# Mutating a Minibinder Against Phosphoribosyl-AMP Cyclohydrolase

The target was phosphoribosyl-AMP cyclohydrolase, an enzyme of histidine biosynthesis. Its binding site combined an N-terminal loop, one face of a helix and a short strand, which the 94-residue binder met mainly with its own strands. All structures and outcomes below were computed, and none was tested by experiment.

Target sequence: MDTATETPVAFQLKYDAAGLIPAICQDNATGDILMLGYMNSEAFARTLDSGTVWFFSRSRQELWNKGSTSGNYLYVVELVADCDRDALLVKVNPAGPTCHKGVRSCFHNPLHR

Starting binder: QKNKEREEIYEEMKKGGDLILRFRYYDKEEGQWKAKPFGEEFSPDELEKILLKKLKEIKKNPKYTNIRALVFDKETGTIYRFRLNDDDELELIQ

The predicted pose of the binder on its target:
Amino acid sequence: MDTATETPVAFQLKYDAAGLIPAICQDNATGDILMLGYMNSEAFARTLDSGTVWFFSRSRQELWNKGSTSGNYLYVVELVADCDRDALLVKVNPAGPTCHKGVRSCFHNPLHR
Amino acid sequence: QKNKEREEIYEEMKKGGDLILRFRYYDKEEGQWKAKPFGEEFSPDELEKILLKKLKEIKKNPKYTNIRALVFDKETGTIYRFRLNDDDELELIQ
Repeated sequence: MDTATETPVAFQLKYDAAGLIPAICQDNATGDILMLGYMNSEAFARTLDSGTVWFFSRSRQELWNKGSTSGNYLYVVELVADCDRDALLVKVNPAGPTCHKGVRSCFHNPLHR
Repeated sequence: QKNKEREEIYEEMKKGGDLILRFRYYDKEEGQWKAKPFGEEFSPDELEKILLKKLKEIKKNPKYTNIRALVFDKETGTIYRFRLNDDDELELIQ
């Protein structure tokens, strides 16, 4: 076991100057990238406690629970910090289409055709 | 020295007043990871008992493997991770 490269036993996420960390939501079953949002510390805490993804809306300056209006929650399976702990990969089981247009992923507008 | 550091971290975590617990494990029969929050109120001095009870409860079903617990201290923003060792004792994960 290589102890020189081991993750610290106790660690913290690194939020940016606005108190936010980017969170990429990935479909746990397919590997598809569904969306990117931002979390402050409270959104992260609520995500852990509820098992559904919470974000902090930069434009509205408020917490929001993805799927609370539509029923299309993102159910958390795994949370993975990147090597610098300043970004999150959140593996989820989506309850339905993630994007407002009834599309599975918010990444559906290719720049090249 | 790592053992002393681990004991100090363990004692610091037990002083936490606002802790969130979450459990994760692999279901071999379904080929899927599963997770659930603890979802109940508890006092910090019950933390070790709760972790042992829940991890052992999940372990009772042999289809579940890679059983882990995550503890989040809301006051400090600190994340701790636990598993059961081969003697069914709590072990902090590096």

On the target, the loop contributed residues from T7 to Y15, the helix carried the hydrophobic F44, A45 and L48 between the acidic E42 and D49, and the strand supplied V76, V77 and E78. Each variant carried a single binder mutation and was compared with its parent, the best design up to that point.

## 1. L70->E

The L70->E variant was built from the starting design and was predicted to be a far weaker binder. L70, on the binder's third strand, had packed against target L48. With glutamate there, no reliable complex emerged, probably because a carboxylate would have to shed water against a hydrocarbon surface with no compensating charge.

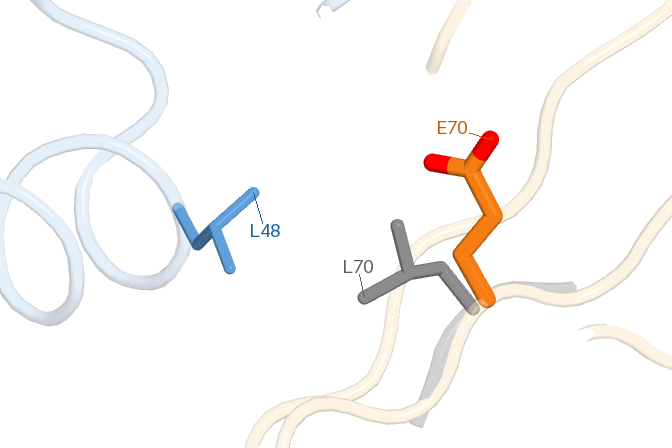
The L70->E mutation is shown beside target L48, with the old side chain in gray, the new one in orange and the target in blue. Dashes in these pictures mark polar contacts in a single prediction; a bond that most other predictions lack is treated as absent in the text.

## 2. F72->I

Carrying F72->I, the binder was expected to attach much less firmly. F72, also on the third strand, had covered F44, A45 and L48 of the target helix, and the variant could not be docked convincingly. Isoleucine is hydrophobic too, but its smaller, branched shape presumably could not replace a broad, flat ring.

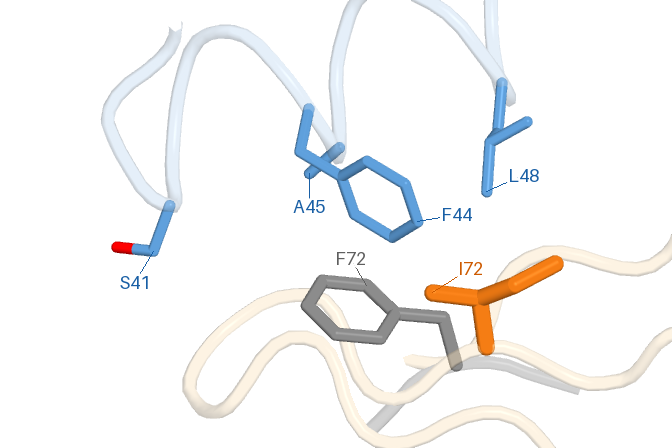
Binder F72->I is shown with target S41, F44, A45 and L48.

## 3. G77->Q

Swapping in G77->Q gave a stronger predicted binder, which became the parent. On the binder's fourth strand, glycine had only grazed target F11, Q12 and L13. Glutamine extended this light contact to Y15 and S41, whose hydroxyl groups may suit a polar neighbor. Elsewhere, binder R22 gained a hydrogen bond to the backbone of target L48, while binder T78 lost one to target Q12.

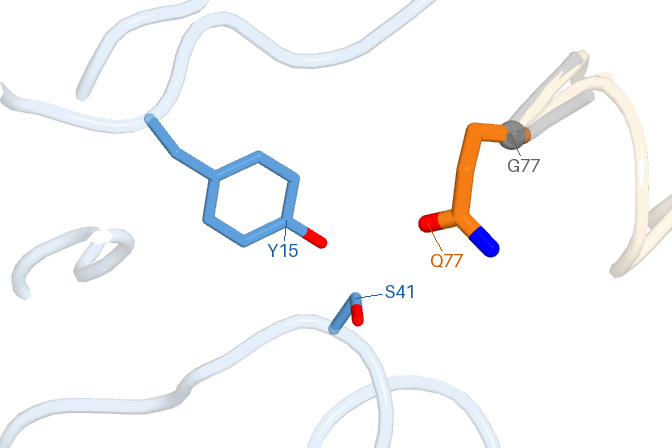
Binder G77->Q is shown near target Y15 and S41.

## 4. T76->L

T76->L appeared unfavorable to binding in the model. This binder loop position hydrogen-bonded to target Q12 through its backbone both before and after the mutation, and binder T78 even regained its bond to Q12. The contacts did not explain the decline, although leucine found no packing partner and may have been left exposed to water.

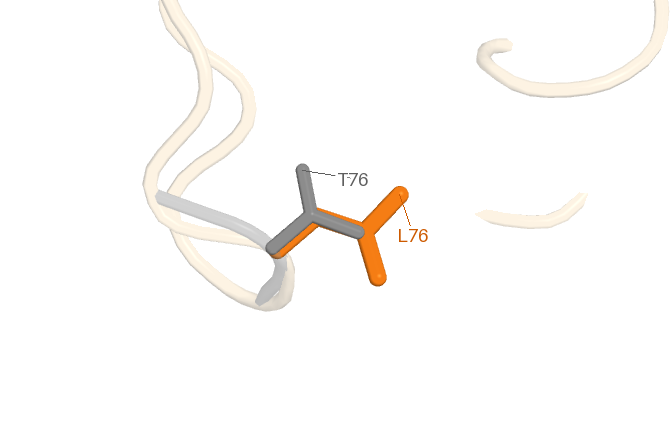
Binder T76->L is shown alone, with no target residue close enough to be drawn.

## 5. Q77->L

The Q77->L variant was computed to bind far more weakly than its parent. In place of glutamine's light contacts, leucine packed on target Y15 and formed a backbone hydrogen bond with target L13, while binder K74 reached target S41. However, binder W33 and A35 lost their packing on target V77, as did binder T78 on target A10. The local gain may have shifted the binder at the expense of the wider interface.

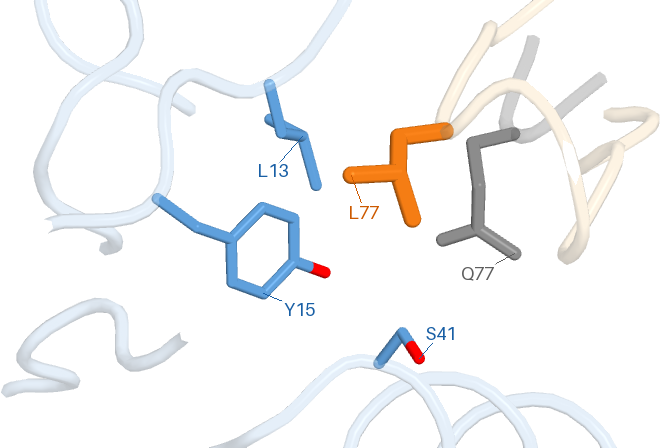
Binder Q77->L is shown with target L13, Y15 and S41.

## 6. L92->F

With L92->F, the binder was predicted to hold the target about as firmly as before, and the parent was retained. Both residues, on the binder's fifth strand, packed against target V9. The larger ring found no additional partner, suggesting that this peripheral contact had little use for extra bulk.

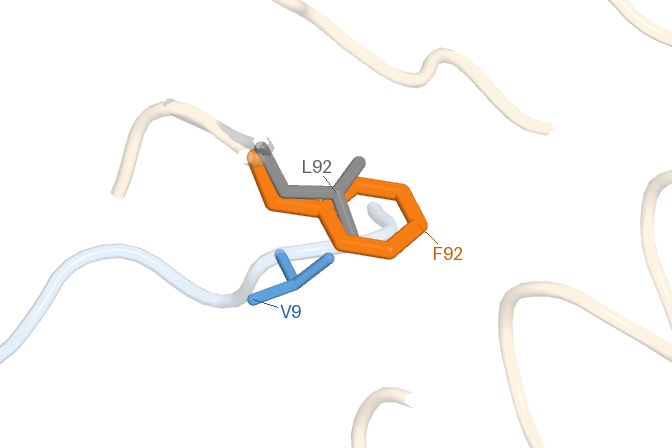
Binder L92->F is shown against target V9.

## 7. I79->T

Introducing I79->T left a much weaker predicted binder, with no dependable bound arrangement. I79, on the binder's fourth strand, had paired its backbone with target F11 and packed its side chain against F11, L13 and F44, bridging the target's loop and helix. Threonine keeps the branching of isoleucine, but it was probably too small and polar for this hydrophobic cluster.

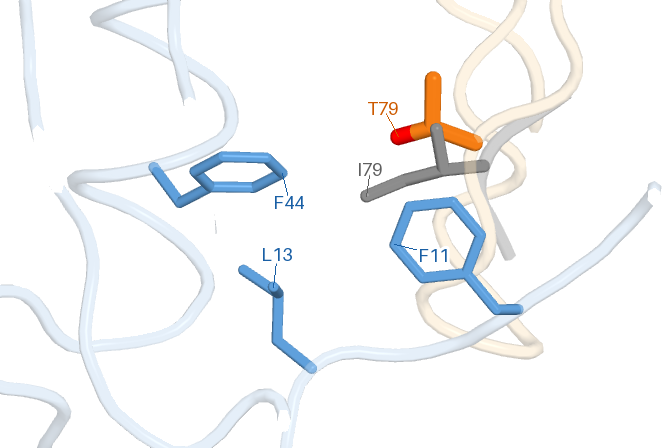
Binder I79->T is laid onto the parent's pose beside target F11, L13 and F44.

## 8. F72->I

F72->I, now placed in the parent carrying Q77, was predicted to be highly unfavorable to binding. Once again, removing the ring from target F44, A45 and L48 left no credible complex. The improvement at binder position 77 evidently could not make up for the lost coverage of the helix.

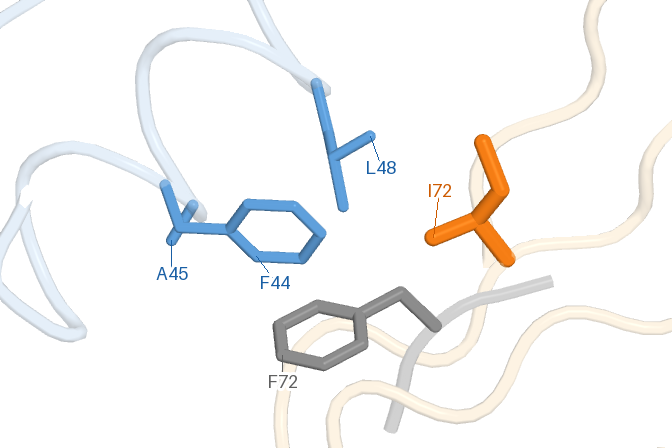
Binder F72->I is shown facing target F44, A45 and L48.

## 9. Q77->N

The Q77->N variant was modelled as a weaker binder than its parent. Asparagine brushed the same target residues as glutamine, namely F11, Q12, L13, Y15 and S41, and binder T78 recovered its hydrogen bond to target Q12. These contacts offered no clear reason for the loss. A side chain one carbon shorter may simply have placed the amide less well.

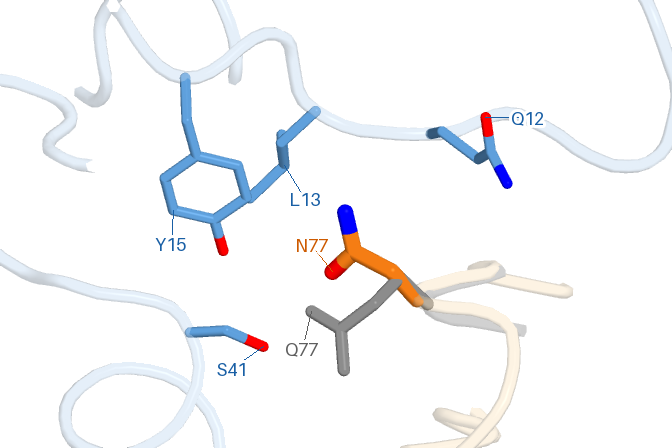
Binder Q77->N is shown with target Q12, L13, Y15 and S41.

## 10. K74->L

Bearing K74->L, the binder was expected to attach less firmly. From a binder loop, K74 had formed a salt bridge with target E42 and packed on target A45. Leucine could not pair with the acid and made only glancing contact with A45. Lysine probably suited the position because it offered both a hydrocarbon stem and a charged tip.

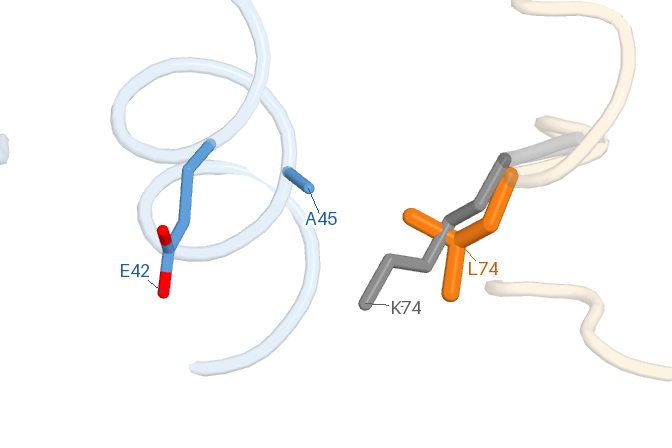
Binder K74->L is shown with target E42 and A45.

## 11. A35->G

Substituting A35->G strengthened predicted binding, and this variant became the parent. Alanine, on the binder's second strand, had packed on target V77, whereas glycine only skimmed V76 and V77. Binder W33 traded its packing on V77 for a backbone hydrogen bond to target N28, binder P37 gained contact with target G51, and binder T78 bonded to target Q12 again. Although binder R22 lost its bond to the backbone of target L48, removing the methyl group may have let the strand settle better overall.

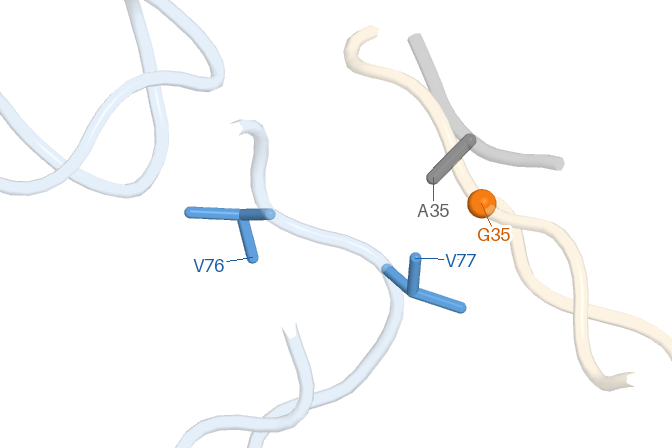
Binder A35->G is shown beside target V76 and V77.

## 12. R22->L

In the model, R22->L was strongly unfavorable to binding. R22, on the binder's first strand, had packed on target L48 and V76 and hydrogen-bonded to the V76 backbone. Leucine made only faint contact with target L48, V76 and L79, though binder P37 gained packing on target S50. A purely nonpolar side chain may have been a poor neighbor for the target's backbone groups here.

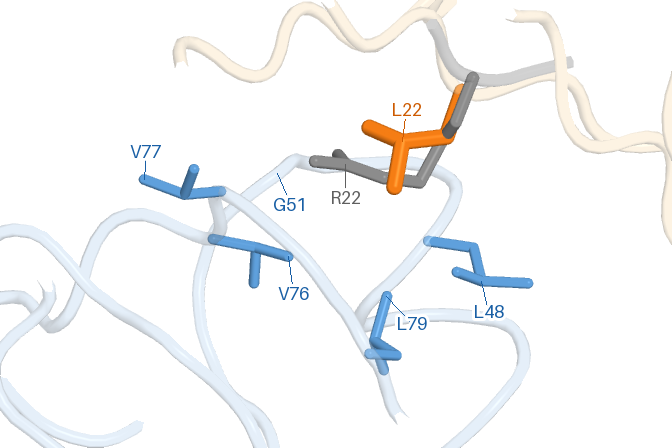
Binder R22->L is shown with target L48, G51, V76, V77 and L79.

## 13. R22->W

The R22->W variant was predicted to be a weaker binder than its parent. Tryptophan packed broadly, against target L48, G51, V76 and V77, but lacked arginine's hydrogen bond to V76. Binder W33 also lost its backbone bond to target N28. The bulky ring system may have gained its contacts by displacing the neighboring binder strand.

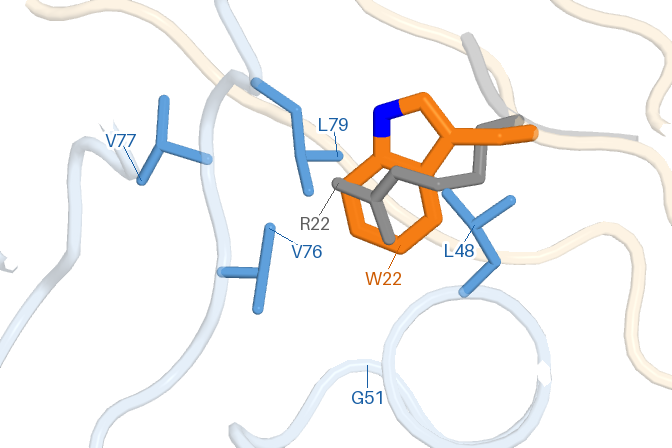
Binder R22->W is shown among target L48, G51, V76, V77 and L79.

## 14. F72->S

Carrying F72->S, the binder was computed to attach far less firmly, and its position on the target could not be established. Serine is small and polar, with almost no surface to lay over target F44, A45 and L48. Together with the isoleucine variants, this suggested that the patch called for a large, probably aromatic side chain.

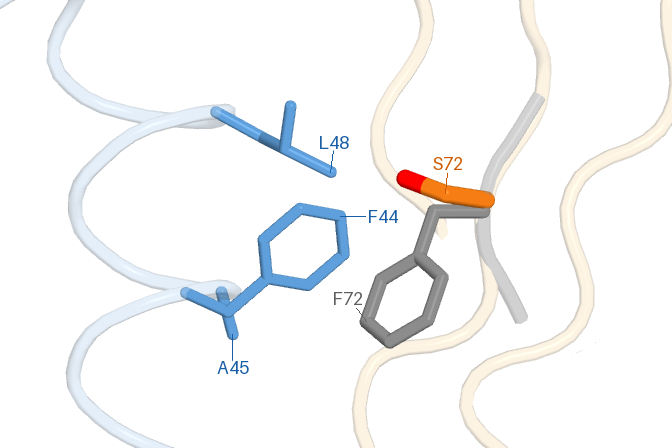
Binder F72->S is laid onto the parent's pose beside target F44, A45 and L48.

## 15. I20->N

Swapping in I20->N greatly weakened predicted binding. I20, on the binder's first strand, had packed along target A45, L48 and D49. Asparagine kept only the L48 contact, and binder T78 lost its hydrogen bond to target Q12. The polar amide likely covered the helix poorly and was costly to bury against a leucine.

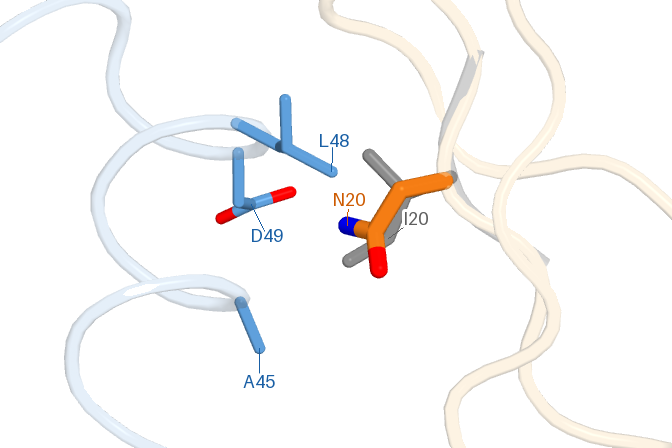
Binder I20->N is shown with target A45, L48 and D49.

## 16. R22->E

Placed in the parent, R22->E appeared highly unfavorable to modelled binding. Glutamate still packed on target L48, but arginine's packing and hydrogen bond with target V76 disappeared, as did the bond between binder T78 and target Q12. A carboxylate cannot donate a hydrogen bond to a backbone carbonyl, and it may have been repelled by a site containing target D49 and E78.

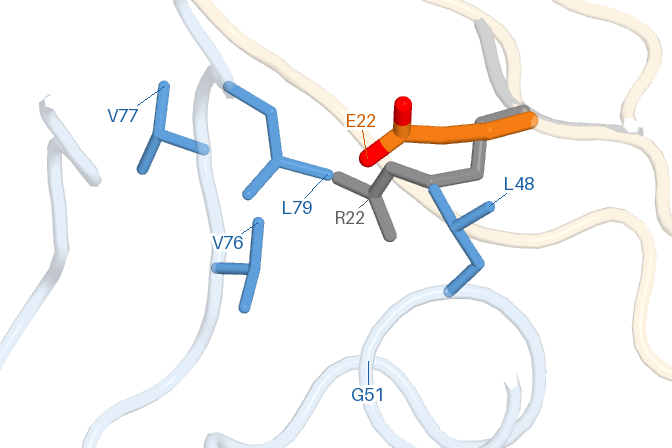
Binder R22->E is shown near target L48, G51, V76, V77 and L79.

## 17. I79->L

The I79->L variant was predicted to be about as strong a binder as its parent, which was kept. Leucine preserved the backbone pairing with target F11 and the packing on F11, L13 and F44, although binder T78 lost its bond to target Q12. Set beside the threonine variant, this implied that size and hydrophobicity mattered more here than branching.

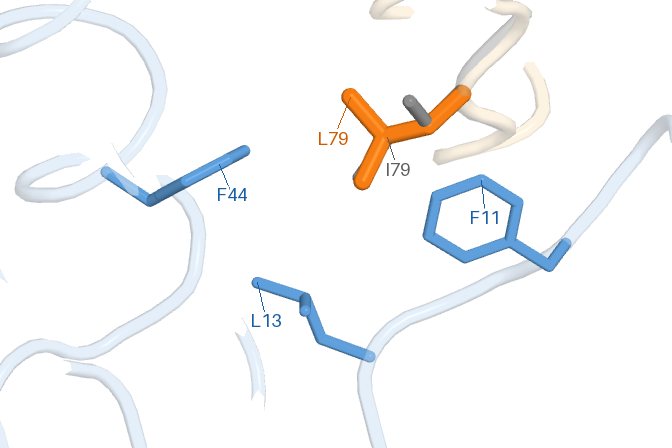
Binder I79->L is shown against target F11, L13 and F44.

## 18. R22->H

With R22->H, the binder was expected to attach more firmly, and the mutation was kept. Histidine packed on target L48 but gave up arginine's packing and hydrogen bond with target V76, while binder P37 gained contact with target S50. The contacts did not explain the gain, since the leucine variant had also acquired the S50 contact. Histidine may have fitted because it is polar, unlike leucine, compact, unlike tryptophan, and not negatively charged, unlike glutamate.

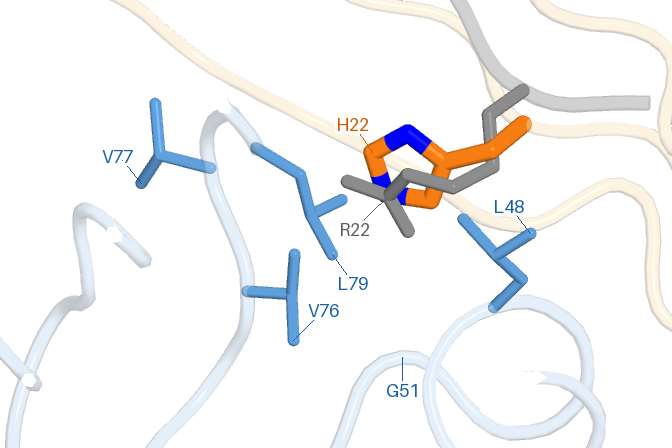
Binder R22->H is shown with target L48, G51, V76, V77 and L79.

## What the target wanted from a binder

The best design carried R22->H/A35->G/G77->Q. It was predicted to bind far better than the starting design, with a confidently modelled interface.

Final binder: QKNKEREEIYEEMKKGGDLILHFRYYDKEEGQWKGKPFGEEFSPDELEKILLKKLKEIKKNPKYTNIRALVFDKETQTIYRFRLNDDDELELIQ

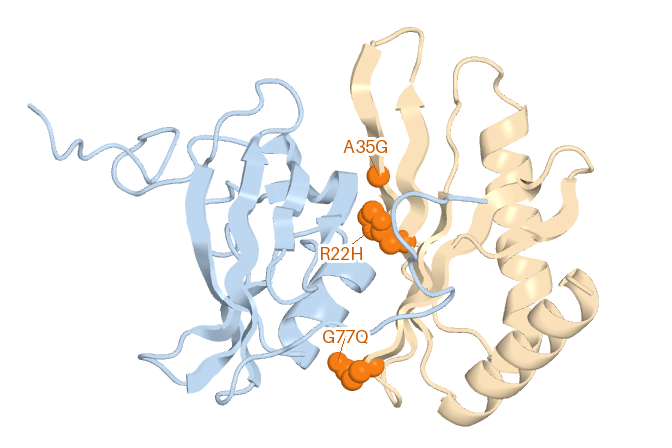
The final complex is shown with the target in pale blue, the binder in pale orange and the side chains that differ from the start as orange spheres.

The predictions favored a hydrophobic center, with binder I20, L70 and the aromatic F72 covering the target helix around L48. Binder position 79 needed isoleucine or leucine to fill the space among target F11, L13 and F44 while pairing with the F11 backbone. Polar replacements at these four positions were heavily penalized, and even isoleucine could not stand in for F72.

Around that center, the predictions favored lysine at binder position 74, opposite target E42, and glutamine at 77, near target Y15 and S41. Glycine was preferred to alanine at binder position 35, facing target V77. Position 22 did best with histidine, followed by arginine, while position 92 accepted leucine or phenylalanine. The salt bridge from binder R24 to target E78 was present in the starting and final designs, but R24 was never mutated.

The changes to avoid, by these predictions, were leucine at binder positions 22, 74, 76 and 77, asparagine in place of Q77, and glutamate or tryptophan at 22. Extra local contacts were no guarantee of stronger predicted binding, particularly when they came with losses elsewhere in the interface.